# Nanobody design against UPF0248 protein B6F84_01540

The target is UPF0248 protein B6F84_01540 from Thermoprotei.

Target sequence: MKIKEAINMIIWKYKDRKEDFQLVIRDRFVNEVEIPFKDIQRVDNNYIYLYNETIIPLHRVLRIKKGNITIWRRYST

Starting nanobody sequence: QVQLQESGGGLVQPGGSLRLSCAASGSISGYFSIGWYRQAPGKQREQVATIYGPSAIYYADSVKGRFTISRDNAKNTVYLQMNSLKPEDTAVYYCNARKYIFAPDDYDSWGQGTQVTVSS

This is the structural model for those sequences.
């Protein structure tokens, strides 16, 4: 499953359970930052849009977690 | 690019508290990240606490449970409440704001720093 499809499935299919999901992204200072899905407004082919009007390029996404469980990984085994 | 000014540093005894303020010259609500870094003499600058996007917060392990970052968007100000201060918290504390995750390092806004000294 491609990253855009995975994000959209969580936003729309699991909208009542968004608090269970975290987006793990690469950041230059801390390596990994966890962004709660409740902060995500929408996604297109290139970017994730947060409610504070900032954006995250899709290629910065490393994993998607539900609780402590990884449900999507850019470089799976 | 906003301008940042820190205040609230000073000399405090171990176990004491300080509240740092970072006043921004404009709106910070649309920034990818805003937060606090510190640098002790002879050491590399380290991240202390940062707000990412609308609600995500990072704390360094060394300050978890003792420090709290908060933001007042109406005042364009970010705070760092520092409790249970230890000598190893002694450093110059810098406010940082980063508009975009993909911007080069030289596009960050940095304050000039405020000295925090924890000594008996």
């Amino acid at each position: 499953m491609k990253i855009k499809e995975a994000i959209n499935m969580i936003i729309w299919k699991y909208k009542d359970r968004k608090e269970d999901f975290q987006l793990v992204i690469r950041d230059r200072f801390v390596n990994e930052v966890e962004i709660p899905f409740k902060d995500i407004q929408r996604v297109d082919n290139n970017y994730i849009y947060l409610y504070n009007e900032t954006i995250i390029p899709l290629h910065r996404v490393l994993r998607i977690k539900k609780g402590n469980i990884t449900i999507w990984r850019r470089y799976s085994t | 690019q906003v301008q940042l000014q820190e205040s609230g540093g000073g000399l405090v005894q171990p176990g004491g508290s300080l509240r740092l303020s970072c006043a921004a010259s404009g709106s910070i609500s649309g920034y990818f990240s805003i937060g606090w870094y510190r640098q002790a003499p002879g050491k590399q600058r380290e991240q202390v606490a940062t707000i990412y996007g609308p609600s995500a917060i990072y704390y360094a392990d060394s300050v978890k449970g003792r420090f709290t970052i908060s933001r007042d968007n109406a005042k364009n100000t970010v705070y760092l409440q520092m409790n249970s201060l230890k000598p190893e918290d002694t450093a110059v504390y810098y406010c940082n704001a980063r508009k975009y995750i993909f911007a080069p390092d030289d596009y960050d806004s940095w304050g000039q720093g405020t000295q925090v000294t924890v000594s008996s």

All structures and binding effects here are computational predictions, and none has been measured.

## The CDR1 and CDR3 loops

The first candidate carries S29N and D106E (numbering is sequential along each chain). In the starting binder, Ser29 makes a backbone hydrogen bond to target Asn52, and Asp106 has no steady contact. The pair is a predicted improvement and becomes the reference, the best design so far. Asn29 rests against target Asn52 and binder Gly30 gains a backbone bond to it, which may help seat CDR1. Glu106 stays unengaged, and binder Tyr52 loses its hydrogen bond to target Asp27.

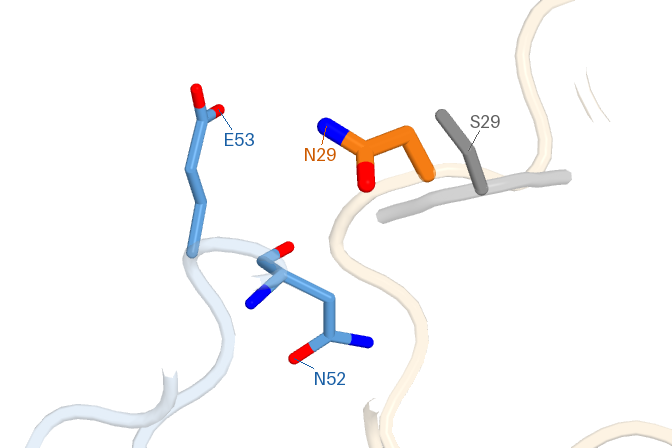
S29N beside target Asn52 and Glu53, with the old side chain gray, the new one orange and target residues blue. Only one of the repeated predictions is pictured each time, with dashes for its possible hydrogen bonds; a bond that most other predictions lack is treated as absent in the text.

Next come I34V, Y100F, I101P and F102D. Binder Ile34 has no steady contact and Tyr100 grazes target Ile55, while Ile101 lies against target Asp27 and Arg60, and Phe102 against target Ile55 and Pro57. Together, the substitutions appear to disfavor binding in the model. Asp102 forms a salt bridge with target Arg60, but Pro101 makes only glancing contacts, and Val34 and Phe100 no steady ones. The new charge pair may not repay the lost hydrophobic packing.

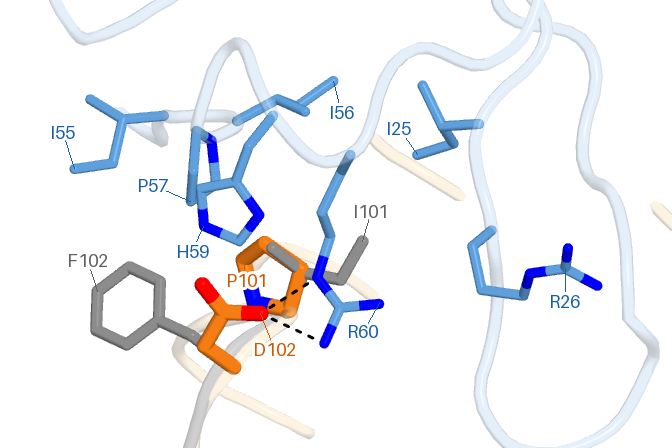
I101P and F102D near target Ile55, Pro57 and Arg60.

N29S and D108E alter binder Asn29, which rests on target Asn52, and Asp108, which pairs with target Arg28. When they are introduced, the predicted complex is tighter, and this candidate becomes the reference. Ser29 recovers its backbone bond and Glu108 keeps the salt bridge, though binder Gly30 loses its bond to target Asn52 and Asp105 its bridge to target Arg28. The longer glutamate may reach the arginine more comfortably, but the contacts show no clear gain.

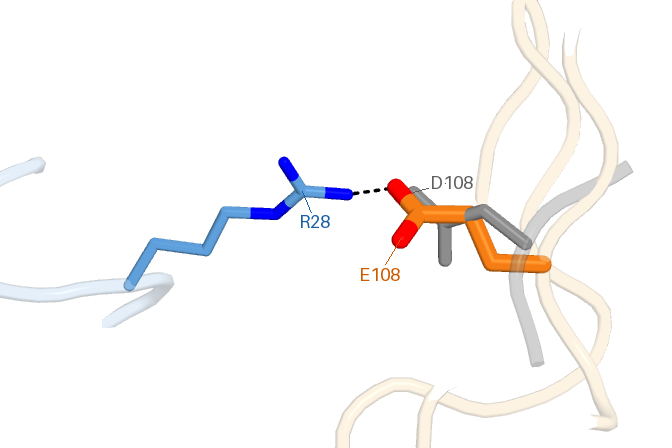
D108E beside target Arg28.

## Binder positions 32 and 52 and their surroundings

S29G, F32I, Y52N and P54N arrive together. Binder Ser29 bonds to target Asn52, Phe32 sits against target Ile25, Asp27 and Ile56, Tyr52 touches target Val33, and Pro54 nestles among target Asp39, Leu50, Tyr51 and Asn52. The set is predicted to be strongly unfavorable for binding. The model cannot place this binder reliably, so new contacts are unknown. Removing two aromatic rings and a rigid proline plausibly costs both packing and loop shape.

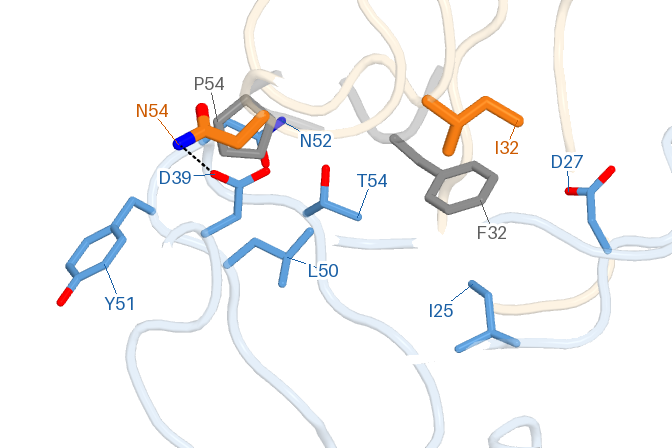
P54N and F32I near target Ile25, Asp39, Leu50 and Tyr51.

F32I and E108Y replace the binder ring on target Ile25, Asp27 and Ile56 and the acid paired with target Arg28. The result is a large predicted regression from the reference. Ile32 only brushes target Leu50, Thr54 and Ile56, and Tyr108 trades the salt bridge for contact with target Phe29. Either the poorer fit of isoleucine or the missing charge could be responsible.

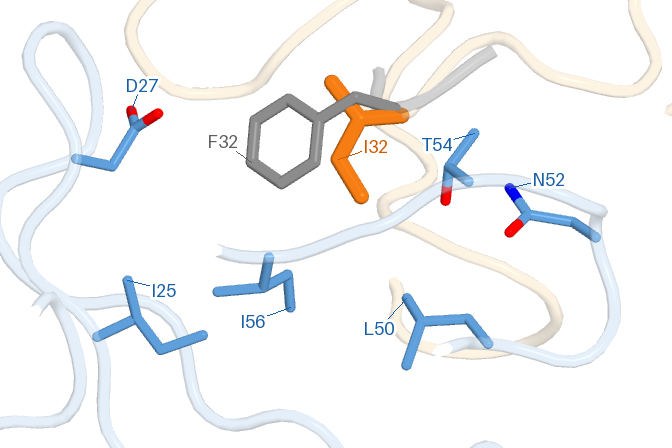
F32I near target Ile25, Leu50, Thr54 and Ile56.

Another candidate combines G30H, Y31S, F32N and G53Y. Besides the packing of binder Phe32, these affect Tyr31, whose backbone bonds to target Asn52, and Gly30 and Gly53, which lightly touch that same residue. As a group, they appear to disfavor binding heavily, and no dependable pose is predicted. Large rings replacing glycines may crowd the target loop, while asparagine cannot supply the hydrophobic surface of Phe32.

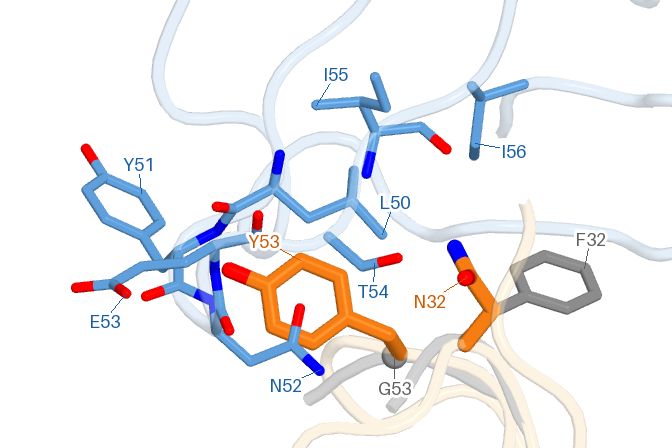
G53Y and F32N overlaid on the earlier pose, near target Leu50, Asn52 and Thr54.

Y31F and I101L are conservative substitutions at binder Tyr31, backbone-bonded to target Asn52, and Ile101, which lies on target Pro57 and Arg60. With both introduced, the modelled complex is weaker. Phe31 keeps the bond, Leu101 retains only the arginine contact, and binder Tyr100 settles against target Ile55. These small shifts do not clearly explain the decline.

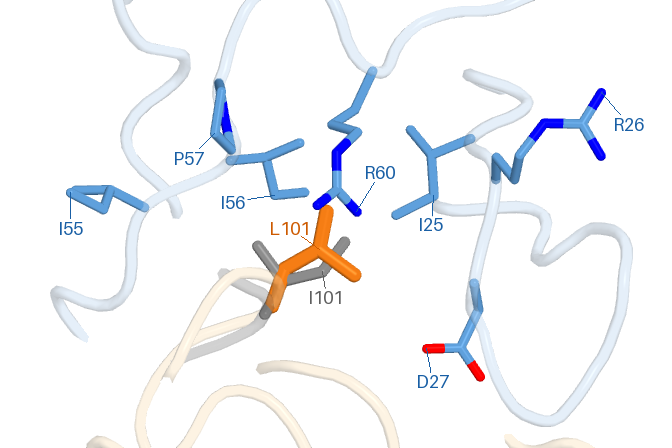
I101L near target Pro57 and Arg60.

S29W and R98N change binder Ser29, at target Asn52, and Arg98, which forms a salt bridge with target Asp27 while lying against the like-charged target Arg28. The pair is unfavorable for predicted binding. Trp29 keeps the backbone bond and adds packing, but Asn98 merely skims target Arg28. Losing the bridge is the likelier cause, suggesting that it outweighs the nearby repulsion.

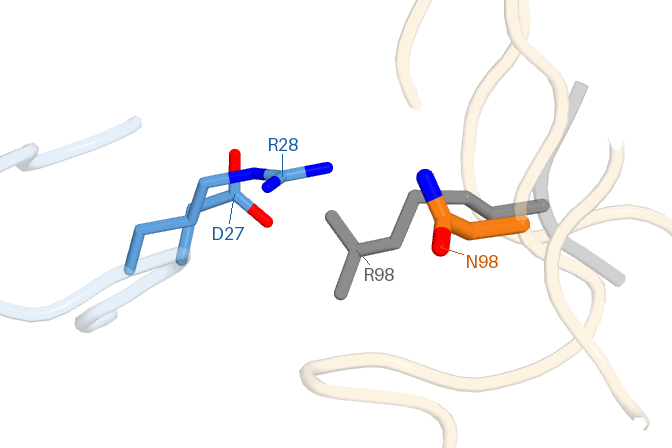
R98N beside target Asp27 and Arg28.

The next set is S29D, Y52D, Y100W and E108A. Binder Ser29 bonds to target Asn52, Tyr52 touches target Val33, Glu108 pairs with target Arg28, and Tyr100 has no steady partner. This is a steep predicted regression, with no trustworthy pose. Asp52 would put an acid near target Asp27 and Ala108 cannot form a salt bridge, but the individual effects cannot be separated.

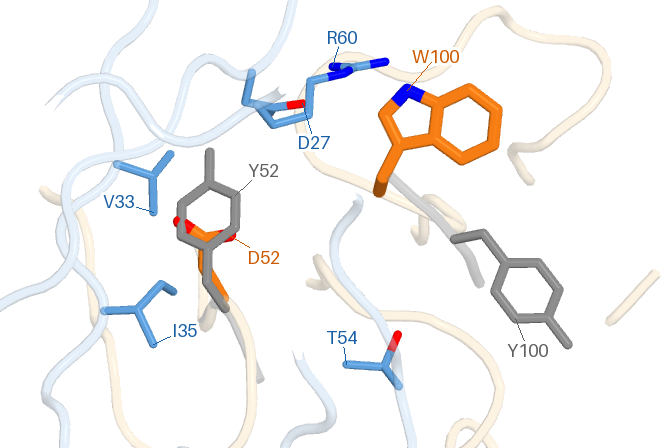
Y100W and Y52D overlaid on the earlier pose, near target Asp27, Val33 and Arg60.

F32N, Y52W and K99Q affect binder Phe32 on target Ile25, Asp27 and Ile56, Tyr52 on target Val33, and Lys99, which grazes target Thr54. Taken together, they appear strongly detrimental to modelled binding. The pose shifts: Trp52 spreads onto the former partners of Phe32 and hydrogen-bonds to target Asp27, Asn32 bonds to the backbone of target Ile55, and Gln99 has no steady contact. CDR3 loses packing on target Pro57 and Arg60, so the added contacts may come at the expense of the overall fit.

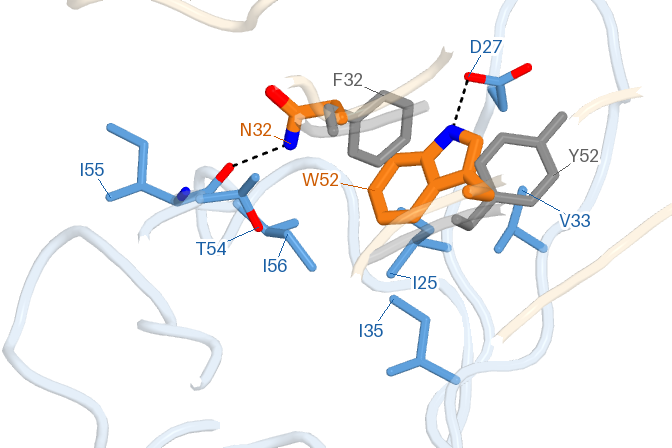
Y52W and F32N near target Ile25, Asp27, Val33 and Ile55.

## The CDR3 tip and the CDR2 flank

S29N, A56L, Y100L and D105G form the next candidate. Binder Ser29 bonds to target Asn52 and Ala56 touches target Ile35, while Tyr100 and Asp105 lack steady contacts. With these substitutions the predicted complex is tighter, and it becomes the reference. Leu100 lies against target Ile56 and Pro57, and the Gly105 backbone bonds to target Arg60. Leu56 skims the target from Val33 to Pro36, and Asn29 brushes target Asn52. Binder Gly30 regains its backbone bond, and Tyr31 switches its own to target Thr54. A reseated CDR3 with a hydrophobic contact at position 100 is one plausible explanation.

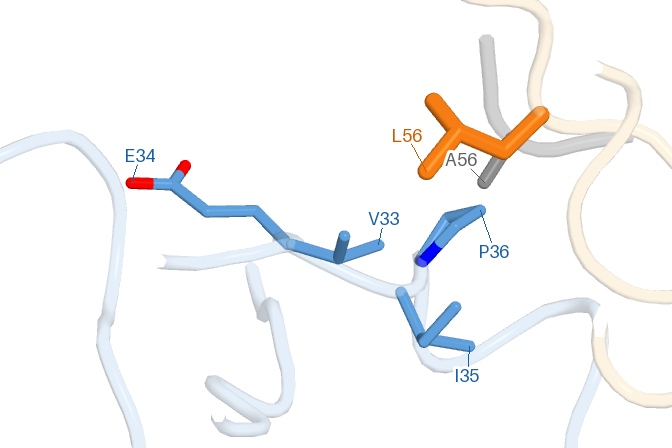
A56L alongside target Val33, Glu34, Ile35 and Pro36.

I101L and P104N both sit by target Arg60, which binder Ile101 now bonds through its backbone and Pro104 touches lightly. The pair is predicted to be roughly neutral for binding, and the reference stays. Leu101 preserves the bond, which needs no particular side chain, and Asn104 only grazes target His59 and Arg60.

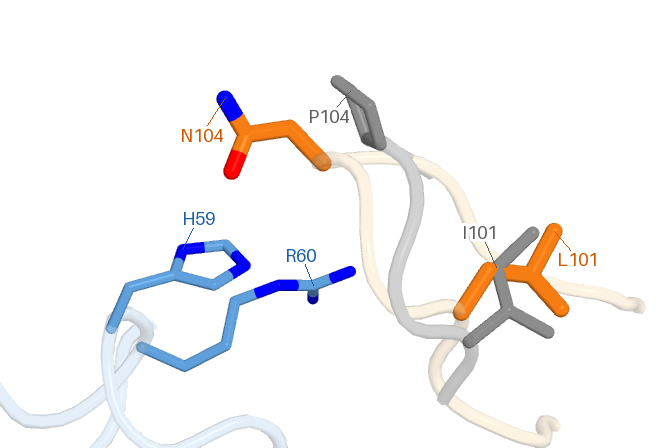
I101L and P104N beside target His59 and Arg60.

Y31F and F102D follow. Binder Tyr31 has its backbone bond to target Thr54, and Phe102 rests on target Asn46 and Tyr47 with a backbone bond to target His59. The outcome is a large predicted regression. The Phe31 bond moves to target Asn52, and Asp102 forms a salt bridge with target Arg60. Binder Leu100 loses its packing and Gly105 its bond, so rearrangement of CDR3 may account for the drop.

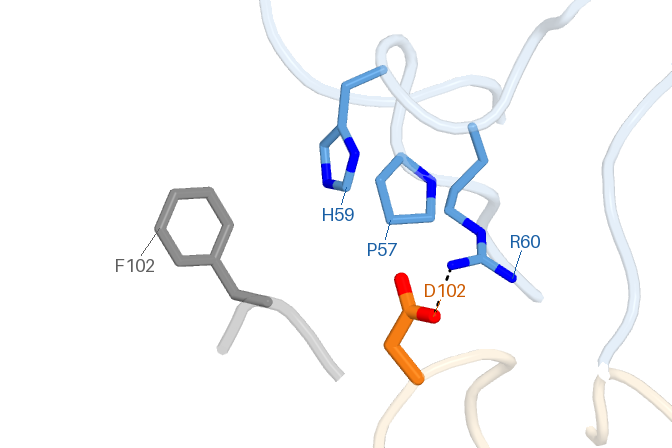
F102D near target Pro57, His59 and Arg60, with the old binder overlaid on the new pose.

N29S, L56P, I101L and F102D are then combined. Binder Asn29 lightly touches target Asn52 and Glu53, Leu56 skims target Val33 to Pro36, Ile101 bonds to target Arg60, and Phe102 rests on target Asn46 and Tyr47. Collectively, they appear to disfavor binding sharply in the model. Ser29 and Leu101 keep the old contacts, Pro56 meets target Ile35 and Pro36, and Asp102 hydrogen-bonds to target Tyr47. The contacts do not explain so large a loss, though proline might strain CDR2.

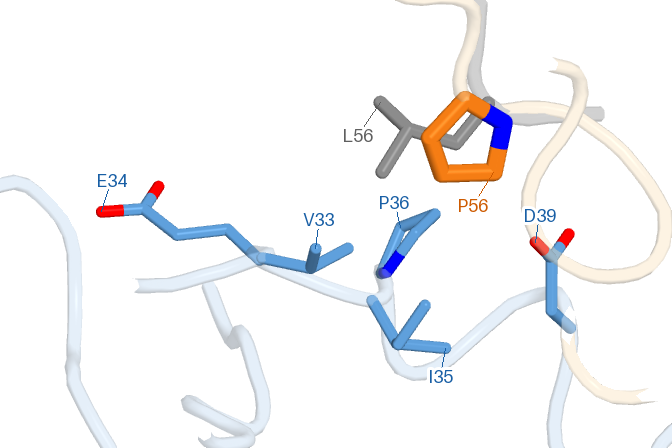
L56P near target Ile35, Pro36 and Asp39.

I101L, F102D and P104N confine the changes to CDR3, where binder Ile101 and Pro104 meet target Arg60 and Phe102 lies on target Asn46 and Tyr47. When they are introduced, the modelled complex is about as tight as the reference, which is retained. Leu101 keeps its bond, Asp102 hydrogen-bonds to target Tyr47, and Asn104 to target His59. Since I101L with P104N is also neutral, F102D costs little in this setting. Its earlier setbacks therefore seem to depend on the accompanying residues.

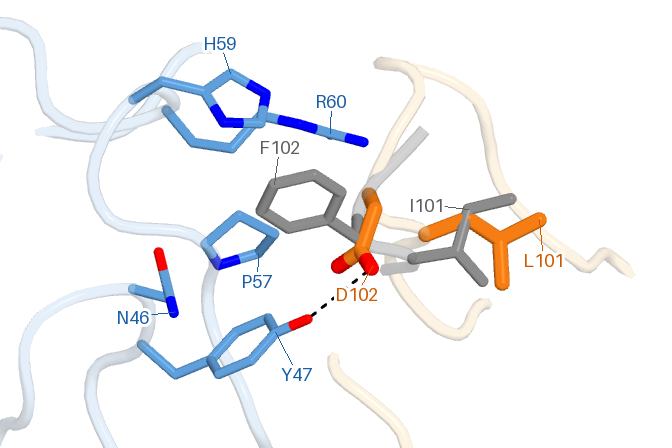
F102D and I101L near target Tyr47, His59 and Arg60.

## Aromatic contacts and the CDR2 turn

Y52F, L100W and P104N act on binder Tyr52, which hydrogen-bonds to target Asp27 and touches target Val33, Leu100 on target Ile56 and Pro57, and Pro104 at the edge of target Arg60. The set is favorable for predicted binding and becomes the reference. Trp100 covers target Ile25, Ile55, Ile56, Pro57 and Arg60. Phe52 gives up the hydrogen bond but adds target Val30, and Asn104 brushes target Tyr47 and His59. Broader hydrophobic burial probably outweighs the polar contacts lost at binder positions 31, 52, 105 and 106.

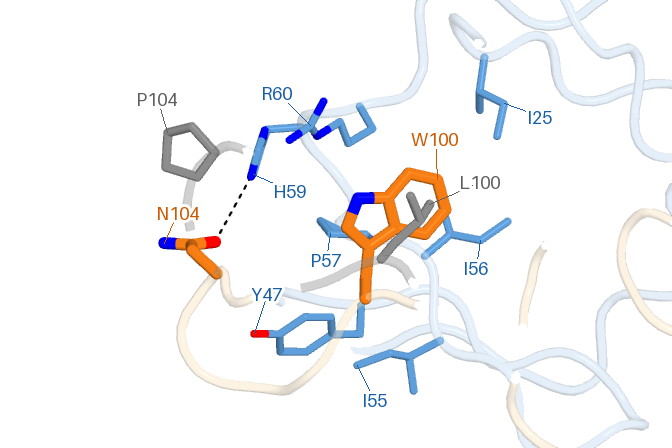
L100W and P104N near target Ile25, Ile55, Pro57 and His59.

G30S, F32T, F52Y and Y58W come next. Binder Gly30 shares a backbone bond with target Asn52, and Phe32 sits among target Ile25, Ile35, Thr54 and Ile56. Binder Phe52 and Tyr58 both touch target Val30 and Val33, and Tyr58 also bonds to the backbone of target Glu34. The model predicts a large regression. Ser30 and Thr32 make only faint contacts, Trp58 keeps just target Val30, and Tyr52 regains its bond to target Asp27. Thinner packing, particularly at position 32, is a likely contributor.

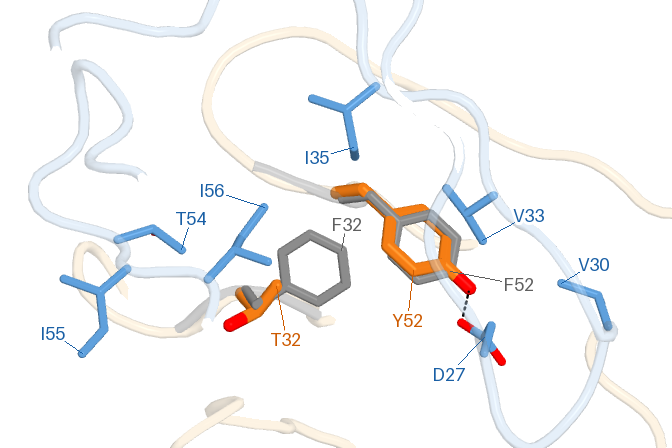
F52Y and F32T near target Asp27, Val33, Ile35 and Thr54.

Y31D and P54M replace binder Tyr31, now lightly touching target Asn52 and Thr54, and Pro54, tucked against target Asp39, Leu50, Tyr51 and Asn52. Together they appear to disfavor binding severely, and the predicted pose is too uncertain to interpret. Methionine may not fit the space of the compact proline, and Asp31 adds an acid near target Glu53.

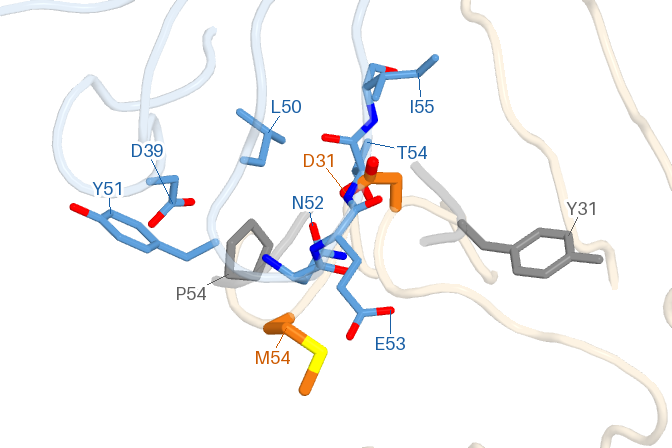
P54M and Y31D overlaid on the earlier pose, near target Asp39, Tyr51 and Glu53.

S55Y, R98E and F102A change binder Ser55, hydrogen-bonded to target Lys38 and Asp39, Arg98, paired with target Asp27, and Phe102, resting on target Tyr47, Tyr49 and Ile55. With these introduced, the predicted complex is far weaker and has no reliable pose. Glu98 would be expected to repel target Asp27, Tyr55 may be too bulky for the serine's polar site, and Ala102 offers little packing surface.

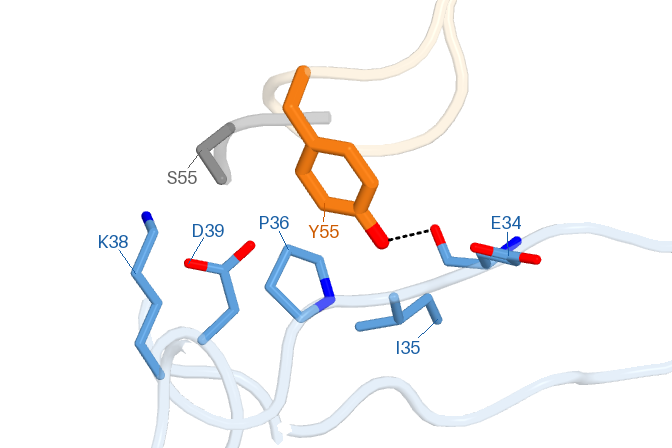
S55Y near target Lys38 and Asp39.

## The whole interface

The best design overall is the reference established by Y52F, L100W and P104N. It differs from the start by S29N, Y52F, A56L, Y100W, P104N, D105G, D106E and D108E, and is predicted to bind far better, with a confidently modelled interface.

Final nanobody sequence: QVQLQESGGGLVQPGGSLRLSCAASGSINGYFSIGWYRQAPGKQREQVATIFGPSLIYYADSVKGRFTISRDNAKNTVYLQMNSLKPEDTAVYYCNARKWIFANGEYESWGQGTQVTVSS

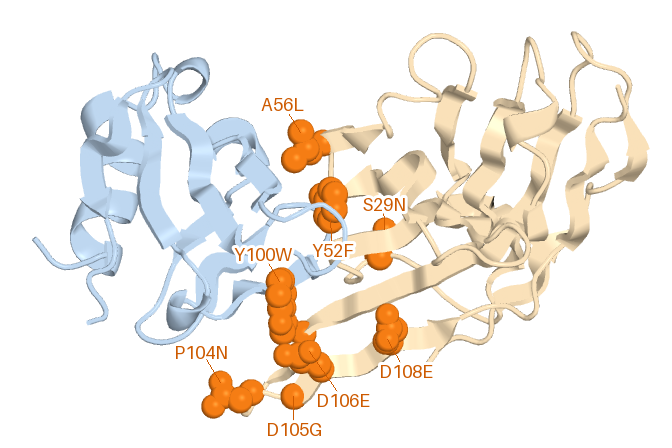
The final complex, with the target pale blue, the binder pale orange and side chains that differ from the start as orange spheres.

The predictions favor large hydrophobic side chains over target Ile25, Ile55, Ile56 and Pro57, supplied by binder Phe32 and Trp100. Every candidate that replaces Phe32 fares much worse, although none changes it alone. Binder Phe52 and Tyr58 cover target Val30 and Val33, Leu56 meets target Ile35 and Pro36, and framework Tyr37 and Trp110 contact target Phe29.

Around this core, the predictions favor complementary charges: binder Arg98 for target Asp27, Glu108 for target Arg28, and Glu106 for target Arg60. They also favor compact residues at the turns, with binder Gly30, Gly53 and Pro54 by the loop around target Asn52, and Ser55 bonding to target Lys38 and Asp39. Binder positions 101, 102 and 104 tolerate some variation, depending on context.

The modelled results argue against shrinking binder position 32, putting small polar residues at 52, adding bulk to the turns, replacing Tyr31, or removing the charges at 98 and 108. Because substitutions always come in groups, these preferences are inferences from combinations.